Binder design against a coiled coil domain-containing protein

The target is a coiled coil domain-containing protein from a Chromatiaceae bacterium.

Target sequence: MTTREEYLQKLKSQLDQWNADIKVLEGKAEEAQAQAAEEYHKQLDSLRSMRDDATKRYAEIQDATTDAWHEIMKATDRAWDAWIDAFTQARSKIAKDDK

Starting binder: SNVGNLSIEELKEILREIQEMMAENGDEIFESDDPDELQFFIQRYEDLIAVAQERLEEVLKGDDDPEDIFMLIALQFALYRLVQRLYIRLEELQ

Here is the predicted structure of the unmutated complex.
Amino acid sequence: MTTREEYLQKLKSQLDQWNADIKVLEGKAEEAQAQAAEEYHKQLDSLRSMRDDATKRYAEIQDATTDAWHEIMKATDRAWDAWIDAFTQARSKIAKDDK
Amino acid sequence: SNVGNLSIEELKEILREIQEMMAENGDEIFESDDPDELQFFIQRYEDLIAVAQERLEEVLKGDDDPEDIFMLIALQFALYRLVQRLYIRLEELQ
């Protein structure tokens, strides 16, 4: 089994888990009080976007030539790192600000 | 639950460490030429993903603090990104 095939199997497993998580969070959003429900829906939109992007990548890598799948992953990594870094910095500033 | 040996606070610290490592090292984060060492880190990070998922399921059943939920999900994404970088490195050695 090639490295690409092994990665695709692990990505598929991870996608299945993220889909299951989204389903549980959808139930939580339906049961939550109004103010909590809005927070869950905001986070669900983010998770769905990430899940949809990963699903698209799975299909593209599955159909791609061997060399092309590396470039797909590298471009995605850079954009995704910027997003996570911005999220973490915003939370860190809030925690520090209120001494 | 008593299933894992890592607390939510320990998982938060791991997330911070991963984000700092990725910010500082970029493409050089996995410079090993040993495929067995790379596979070892893949398994380690996948084990951490499983622990984070286990904690998430516990939080979802109990006191569902949104901050903990979103931290645990962010950690899984960060760990998965490390696994992706390891697979890229493995392919480069072939």
């Amino acid at each position: 089994m090639t490295t690409r095939e092994e990665y695709l199997q692990k990505l598929k497993s991870q996608l299945d888990q993220w889909n299951a998580d989204i389903k549980v969070l959808e139930g939580k959003a339906e049961e939550a009080q109004a103010q909590a429900a809005e927070e869950y829906h905001k986070q669900l939109d983010s998770l769905r976007s990430m899940r949809d992007d990963a699903t698209k990548r799975y299909a593209e890598i599955q159909d791609a030539t061997t060399d092309a799948w590396h470039e797909i992953m590298k471009a995605t990594d850079r954009a995704w790192d910027a997003w996570i870094d911005a999220f973490t910095q915003a939370r860190s500033k809030i925690a520090k600000d209120d001494k | 639950s008593n299933v894992g040996n890592l607390s939510i606070e320990e998982l938060k610290e791991i997330l911070r460490e991963i984000q700092e490592m990725m910010a500082e090292n970029g493409d050089e984060i996995f410079e090993s030429d040993d495929p067995d060492e790379l596979q070892f880190f893949i398994q380690r990070y996948e084990d951490l993903i499983a622990v984070a998922q286990e904690r998430l399921e516990e939080v979802l059943k109990g006191d569902d603090d949104p901050e903990d939920i979103f931290m645990l999900i962010a950690l899984q994404f960060a760990l998965y990104r490390l696994v992706q970088r390891l697979y890229i490195r493995l392919e480069e050695l072939q």

All structures and effects on binding here are computed predictions, not measurements.

The first mutant carries I88E, in the binder's third helix, and comes out behind the starting design in the prediction. Isoleucine lies against target M73 and K74, whereas glutamate touches H70 and M73 and forms no salt bridge with the lysine. A nonpolar side chain probably suits this methionine surface better.

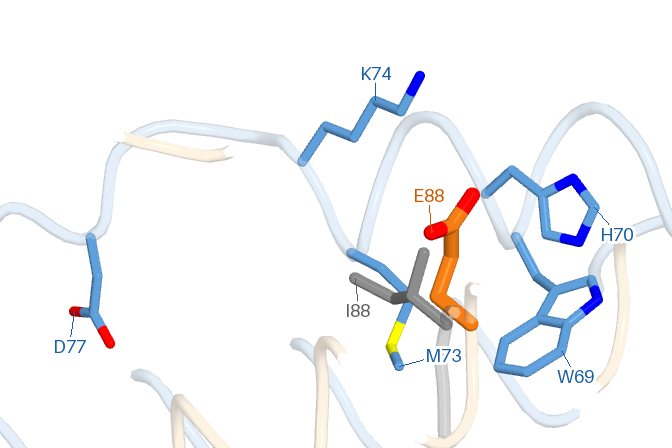
I88E, with the old side chain in gray, the new in orange, and target residues including H70, M73 and K74 in blue. Throughout, dashed lines are the polar contacts of just the one model drawn; the text goes by what most predictions agree on, which may be fewer bonds.

R85K, in the same helix, is predicted to strengthen binding, and this mutant becomes the current lead. Arginine only grazes target D77, and lysine has no lasting partner, so the local contacts do not explain the gain. It may be indirect: binder F70 now meets target Y40, and binder Q76 hydrogen-bonds to target Q14.

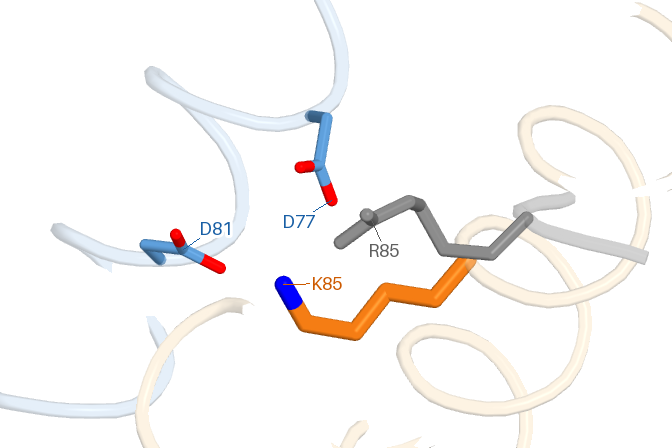
R85K beside target D77 and D81.

With L60F in the second helix, D64E in the following loop and Y87E in the third helix, predicted affinity decreases sharply. Phenylalanine keeps a backbone hydrogen bond to target K28 but no longer rests against it, and binder E64 loses the salt bridge to that lysine. Binder E87 trades tyrosine's broad contact with target T3, E6, Y7 and K10 for a salt bridge to K10. Both ends of the interface seem to loosen.

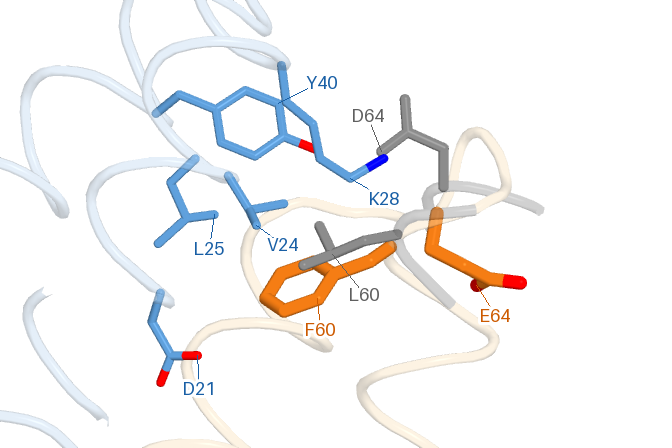
L60F and D64E near target D21, V24, K28 and Y40.

The next mutant combines E24D, Q53F and E91M, one in each helix, and its predicted binding is weaker. Binder position 24 stays clear of the target, and M91 adds a contact with target T3. Phenylalanine still lies against target Q17 but cannot make glutamine's hydrogen bond to D21, a plausible source of the loss.

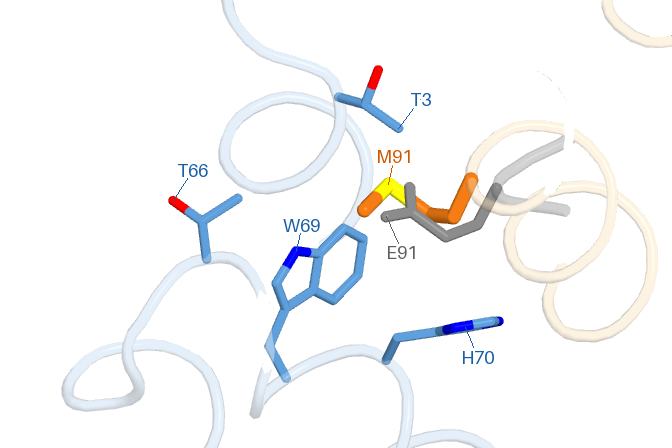
E91M near target T3, W69 and H70.

E20K, L60Q and F77Y, again one per helix, together come out far behind in the prediction. Binder position 20 has no regular partner before or after. Binder Q60 keeps target V24 but lets go of K28, while binder Y77 stays among target W18, M50 and W80 and loses L47. Added polarity at two largely nonpolar contacts may be the cost.

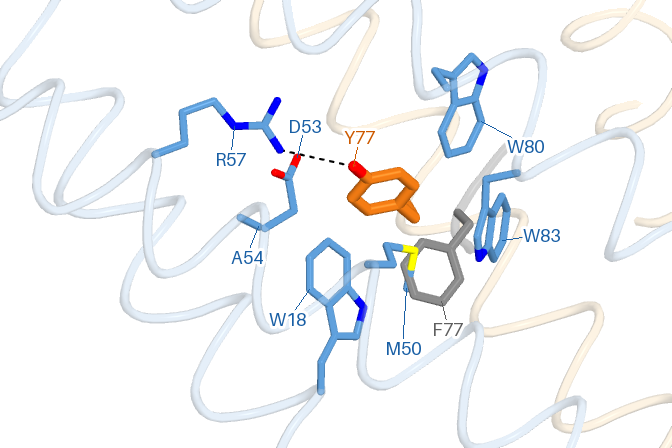
F77Y among target W18, M50 and W80.

Q53K alone, in the second helix, is predicted to weaken binding greatly. Glutamine rests on target Q17 and hydrogen-bonds to D21; lysine both touches and bonds to Q17, without pairing with the aspartate. Losing the link to target D21 may be what matters, as it also disappeared with Q53F.

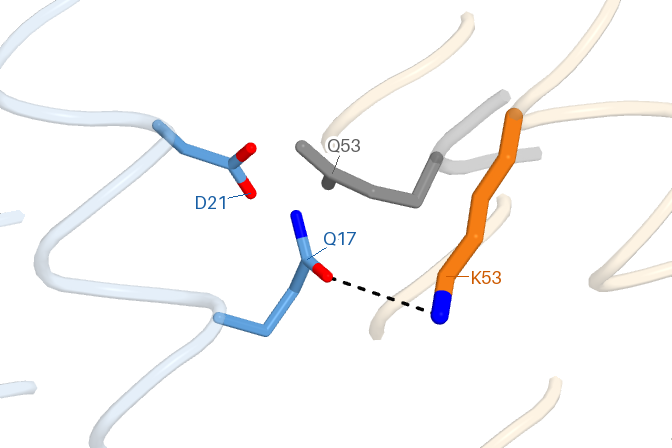
Q53K beside target Q17 and D21.

Combining I42L in the second helix with F70L and Y87V in the third decreases predicted affinity. Either residue at binder position 42 merely brushes target K10. Binder L70 keeps target Q43 but loses Y40, and binder V87 reaches target Y7 and M73 while giving up T3, E6 and K10. The smaller side chains apparently cover too little of the surface that the rings occupied.

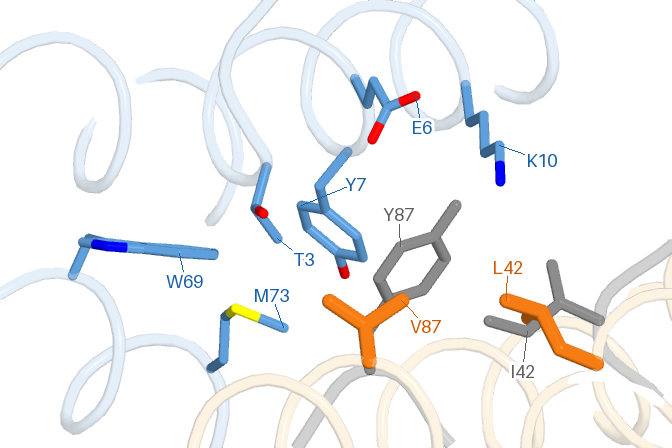
Y87V and I42L near target T3, E6, Y7 and K10.

A mutant with D27S in the first loop, E46D in the second helix and I73V in the third falls behind the current lead in the prediction. Serine hardly reaches target D77, and valine still meets target L47. Aspartate preserves the salt bridge to target K10 but no longer lies along its side chain, so shortening may sacrifice a close fit even where the charges still pair.

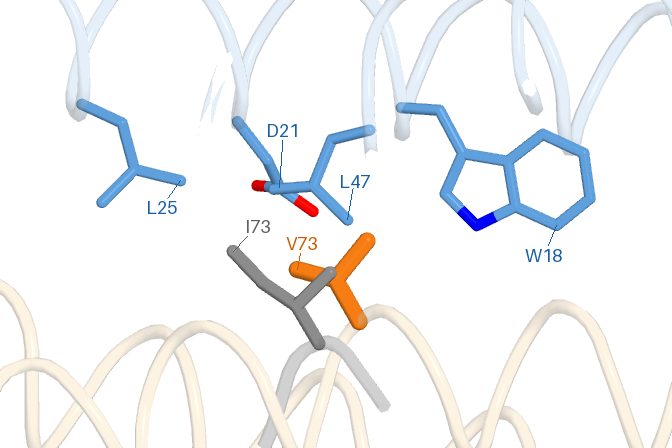
I73V with target W18, L25 and L47.

Predicted binding is weaker with I42E, in the second helix. A glancing contact with target K10 becomes a salt bridge, while binder Y87 loses its hydrogen bond to target E6. Since binder E46 already pairs with that lysine, another acid may add little.

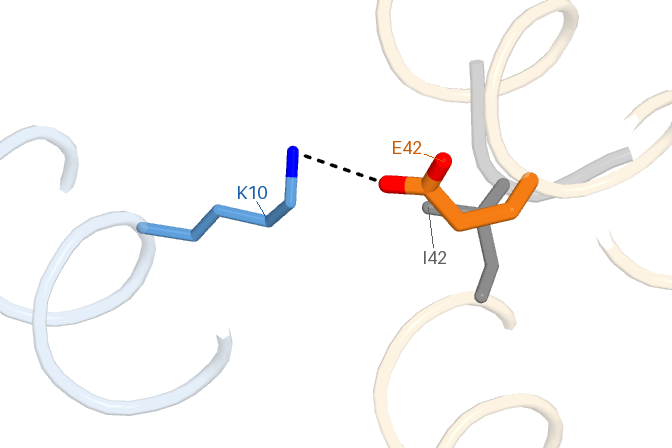
I42E beside target K10.

When I49R in the second helix joins Y80M and E91D in the third, predicted affinity increases, and all three edits pass into the current lead. Arginine reaches target Q14 and hydrogen-bonds to it, where isoleucine scarcely touched. Methionine keeps target L11, Q14 and W80 but releases Y7 and W18. Aspartate remains on target W69 and H70, adding contact with T3 and a hydrogen bond to H70. The new bonds may outweigh the lost salt bridge to target K10 and hydrogen bond to E6, although no single edit can be credited.

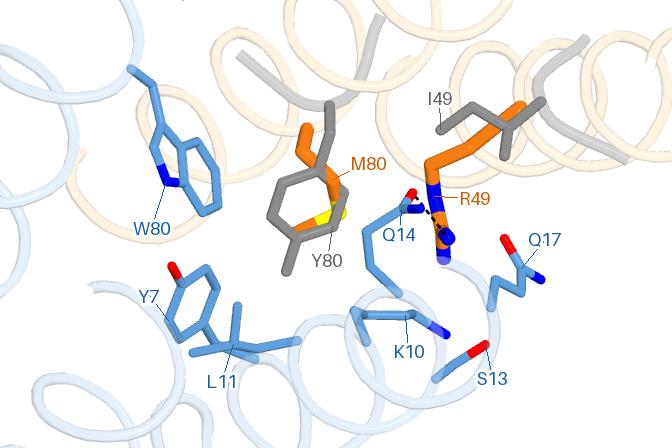
Y80M and I49R near target L11, Q14 and W80.

L60F in the second helix, with E67D and F70I in the third, leaves predicted binding about the same. Binder F60 adds target D21 and L25 to leucine's contacts, while the shorter D67 draws back from target R91. Isoleucine leaves target Y40 and Q43 to sit on F87, T88 and R91. Gains and losses seem to cancel, and the edits are not kept.

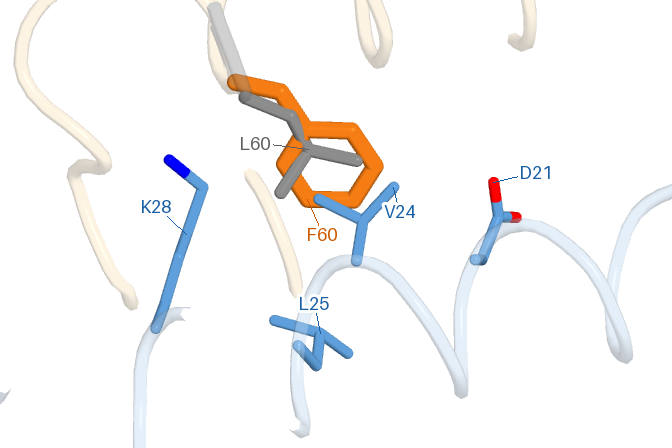
L60F among target D21, V24, L25 and K28.

The third-helix edits P66E, M80Y and Y87R make predicted binding far weaker. In the current lead, the proline touches target Y40, the methionine L11, Q14 and W80, and the tyrosine the stretch from T3 to K10. The mutant cannot be placed reliably on the target, so there are no new contacts to explain the result.

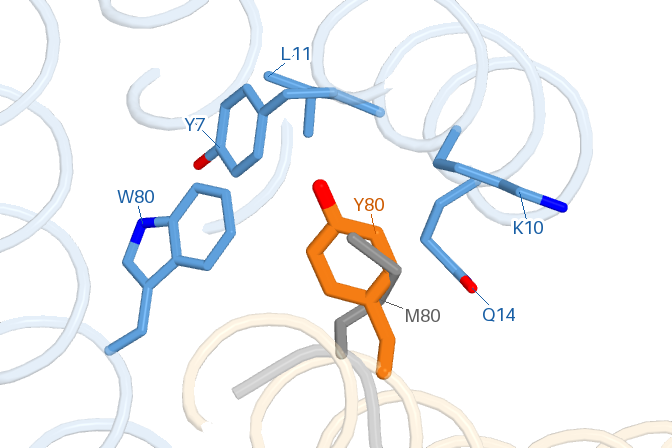
M80Y with target Y7, L11, Q14 and W80.

R81Q, Q84E and D91V, also in the third helix, are predicted to weaken binding. Glutamine replaces arginine's salt bridges to target D77 and D81 with a hydrogen bond to D81. Binder E84 gains a salt bridge to target R57, but loses hydrogen bonds to Y7 and the M73 backbone and brings its negative charge close to D77. Valine cannot hydrogen-bond to target H70. A more negative binder surface probably fits this acidic patch poorly.

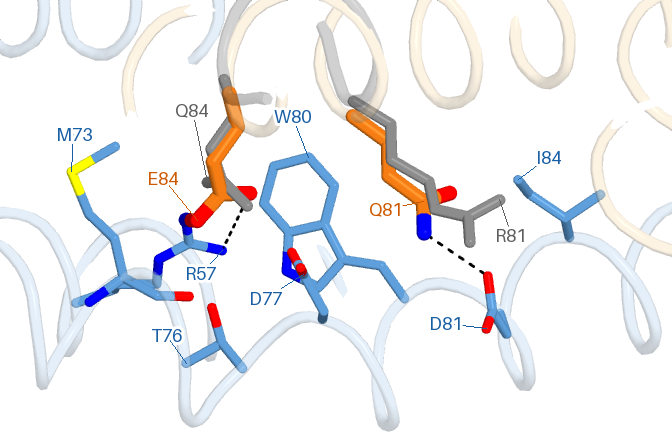
Q84E and R81Q near target R57, D77 and D81.

On its own, D91H, near the binder's C terminus, comes out behind in the prediction. Histidine still touches target W69 and H70, but loses T3 and the hydrogen bond to H70. A short carboxylate seems better matched to this site than a ring.

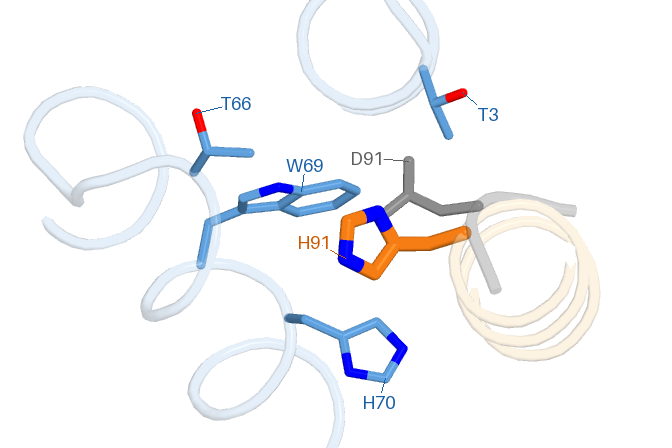
D91H beside target T3, W69 and H70.

Predicted affinity is essentially unchanged by Q19N in the first helix with Y87I and D91N in the third, and the current lead stays. Binder N19 retains the hydrogen bond to target T88, isoleucine keeps only target E6 and K10, and binder N91 bonds to target T3 in place of H70. Changes elsewhere, including a restored salt bridge from binder E46 to target K10, may compensate for the smaller footprint.

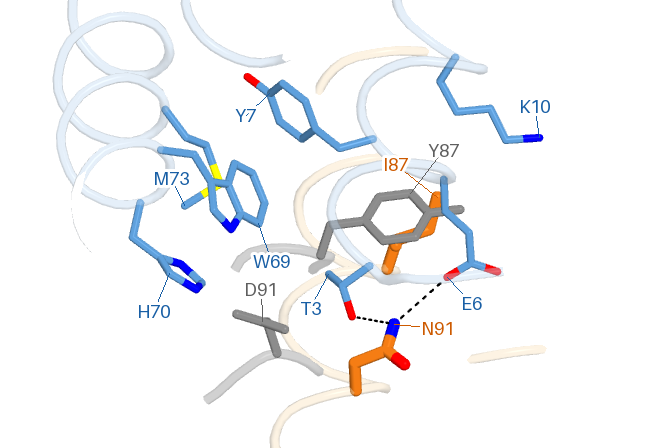
Y87I and D91N near target T3, E6, K10 and H70.

R49A, in the second helix, decreases predicted affinity. Alanine is too short to replace arginine's packing and hydrogen bond with target Q14, and new contacts elsewhere do not make up the difference. This single edit suggests that binder R49 contributes in its own right.

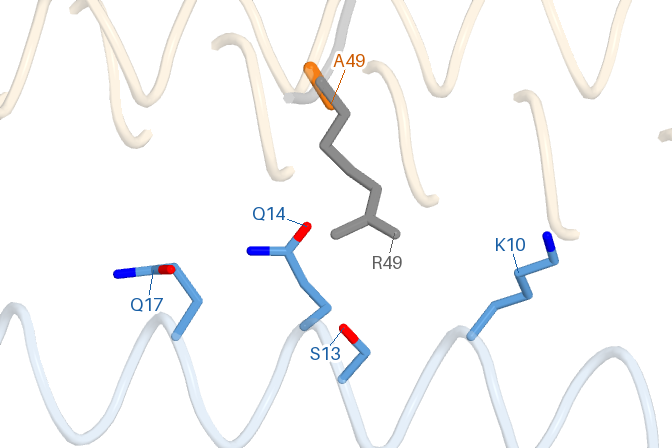
R49A near target Q14 and Q17.

With Q39H and R49H in the second helix and M80Y in the third, the mutant comes out far behind in the prediction. Binder position 39 still only skims target E6, and binder H49 preserves the bond to target Q14. Tyrosine regains target Y7 and W18 but loses W80, while binder Q19 loses its bond to target T88. These contacts do not readily account for so large a drop.

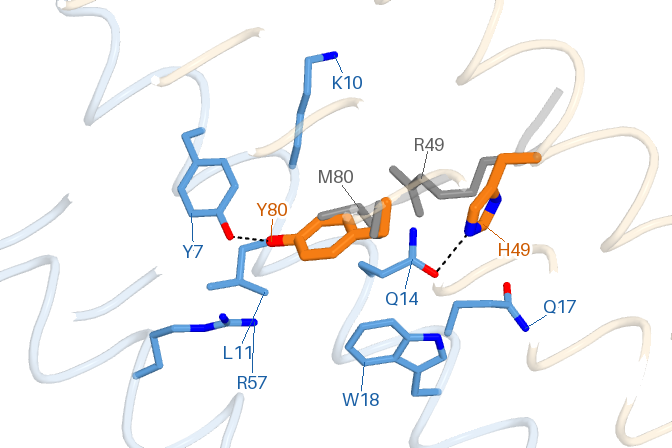
M80Y and R49H among target Y7, L11, Q14 and W18.

Q53K and L60Y in the second helix, with F77L in the third, are predicted to strengthen binding, and all three are kept. Lysine again gives up the hydrogen bond to target D21, but binder Y60 now supplies one while holding target V24 and K28. This may be why Q53K, so costly alone, is tolerated here. Leucine loses target L47 but retains W18, M50 and I84 and adds W80, W83 and F87, suggesting a good fit in this nonpolar cluster. Binder D91 also gains a hydrogen bond to target W69. The share of each edit is unknown.

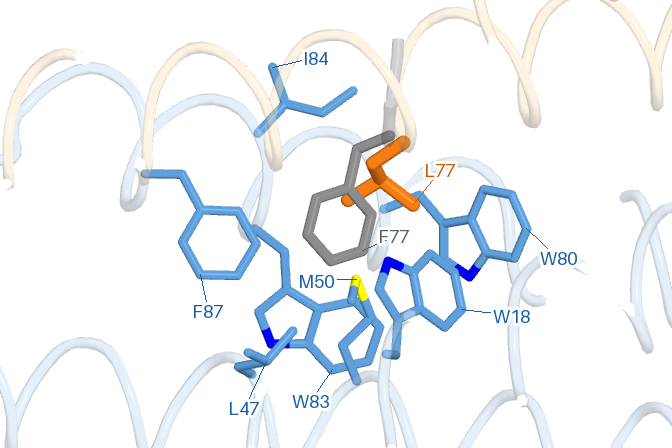
F77L among target W18, M50, W80, W83 and F87.

This last mutant is the best design overall, with predicted binding far stronger than at the start. It carries I49R, Q53K, L60Y, F77L, Y80M, R85K and E91D.

Final binder: SNVGNLSIEELKEILREIQEMMAENGDEIFESDDPDELQFFIQRYEDLRAVAKERLEEVYKGDDDPEDIFMLIALQLALMRLVQKLYIRLDELQ

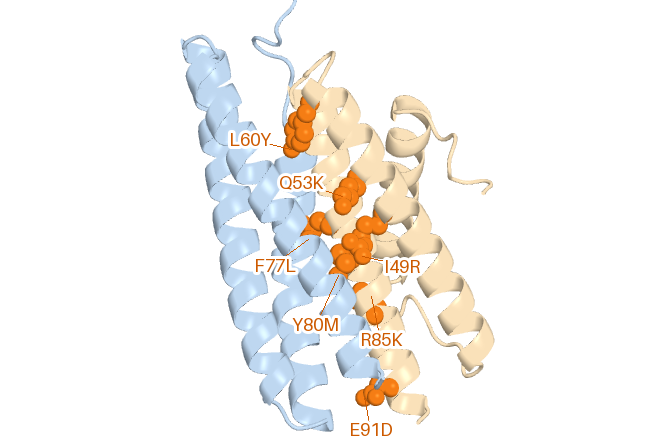
The final complex, with the target in pale blue, the binder in pale orange and side chains that differ from the start as orange spheres.

The predictions favor a binder whose third helix presents a largely nonpolar face. At its center, binder L77 sits in the cluster around target W18, M50 and W80, and binder M80 lies against target L11 and Q14. Binder F70, I73, Y87 and I88 extend this face, with isoleucine tolerated at positions 70 and 87 in the combinations tried. Around it, the predictions favor polar groups that reach specific partners: binder R49 for target Q14, a hydrogen-bond donor at binder position 53 or 60 for target D21, binder D64 for target K28, binder R81 and a neutral Q84 beside target D77 and D81, and binder D91 for target W69 and H70.

They disfavor glutamate at binder positions 42 and 88, alanine at 49, histidine at 91, and leaving target D21 without a hydrogen bond. Charge at binder position 87, tyrosine at 77 and a return to tyrosine at 80 also look unfavorable, though each was seen only alongside other edits.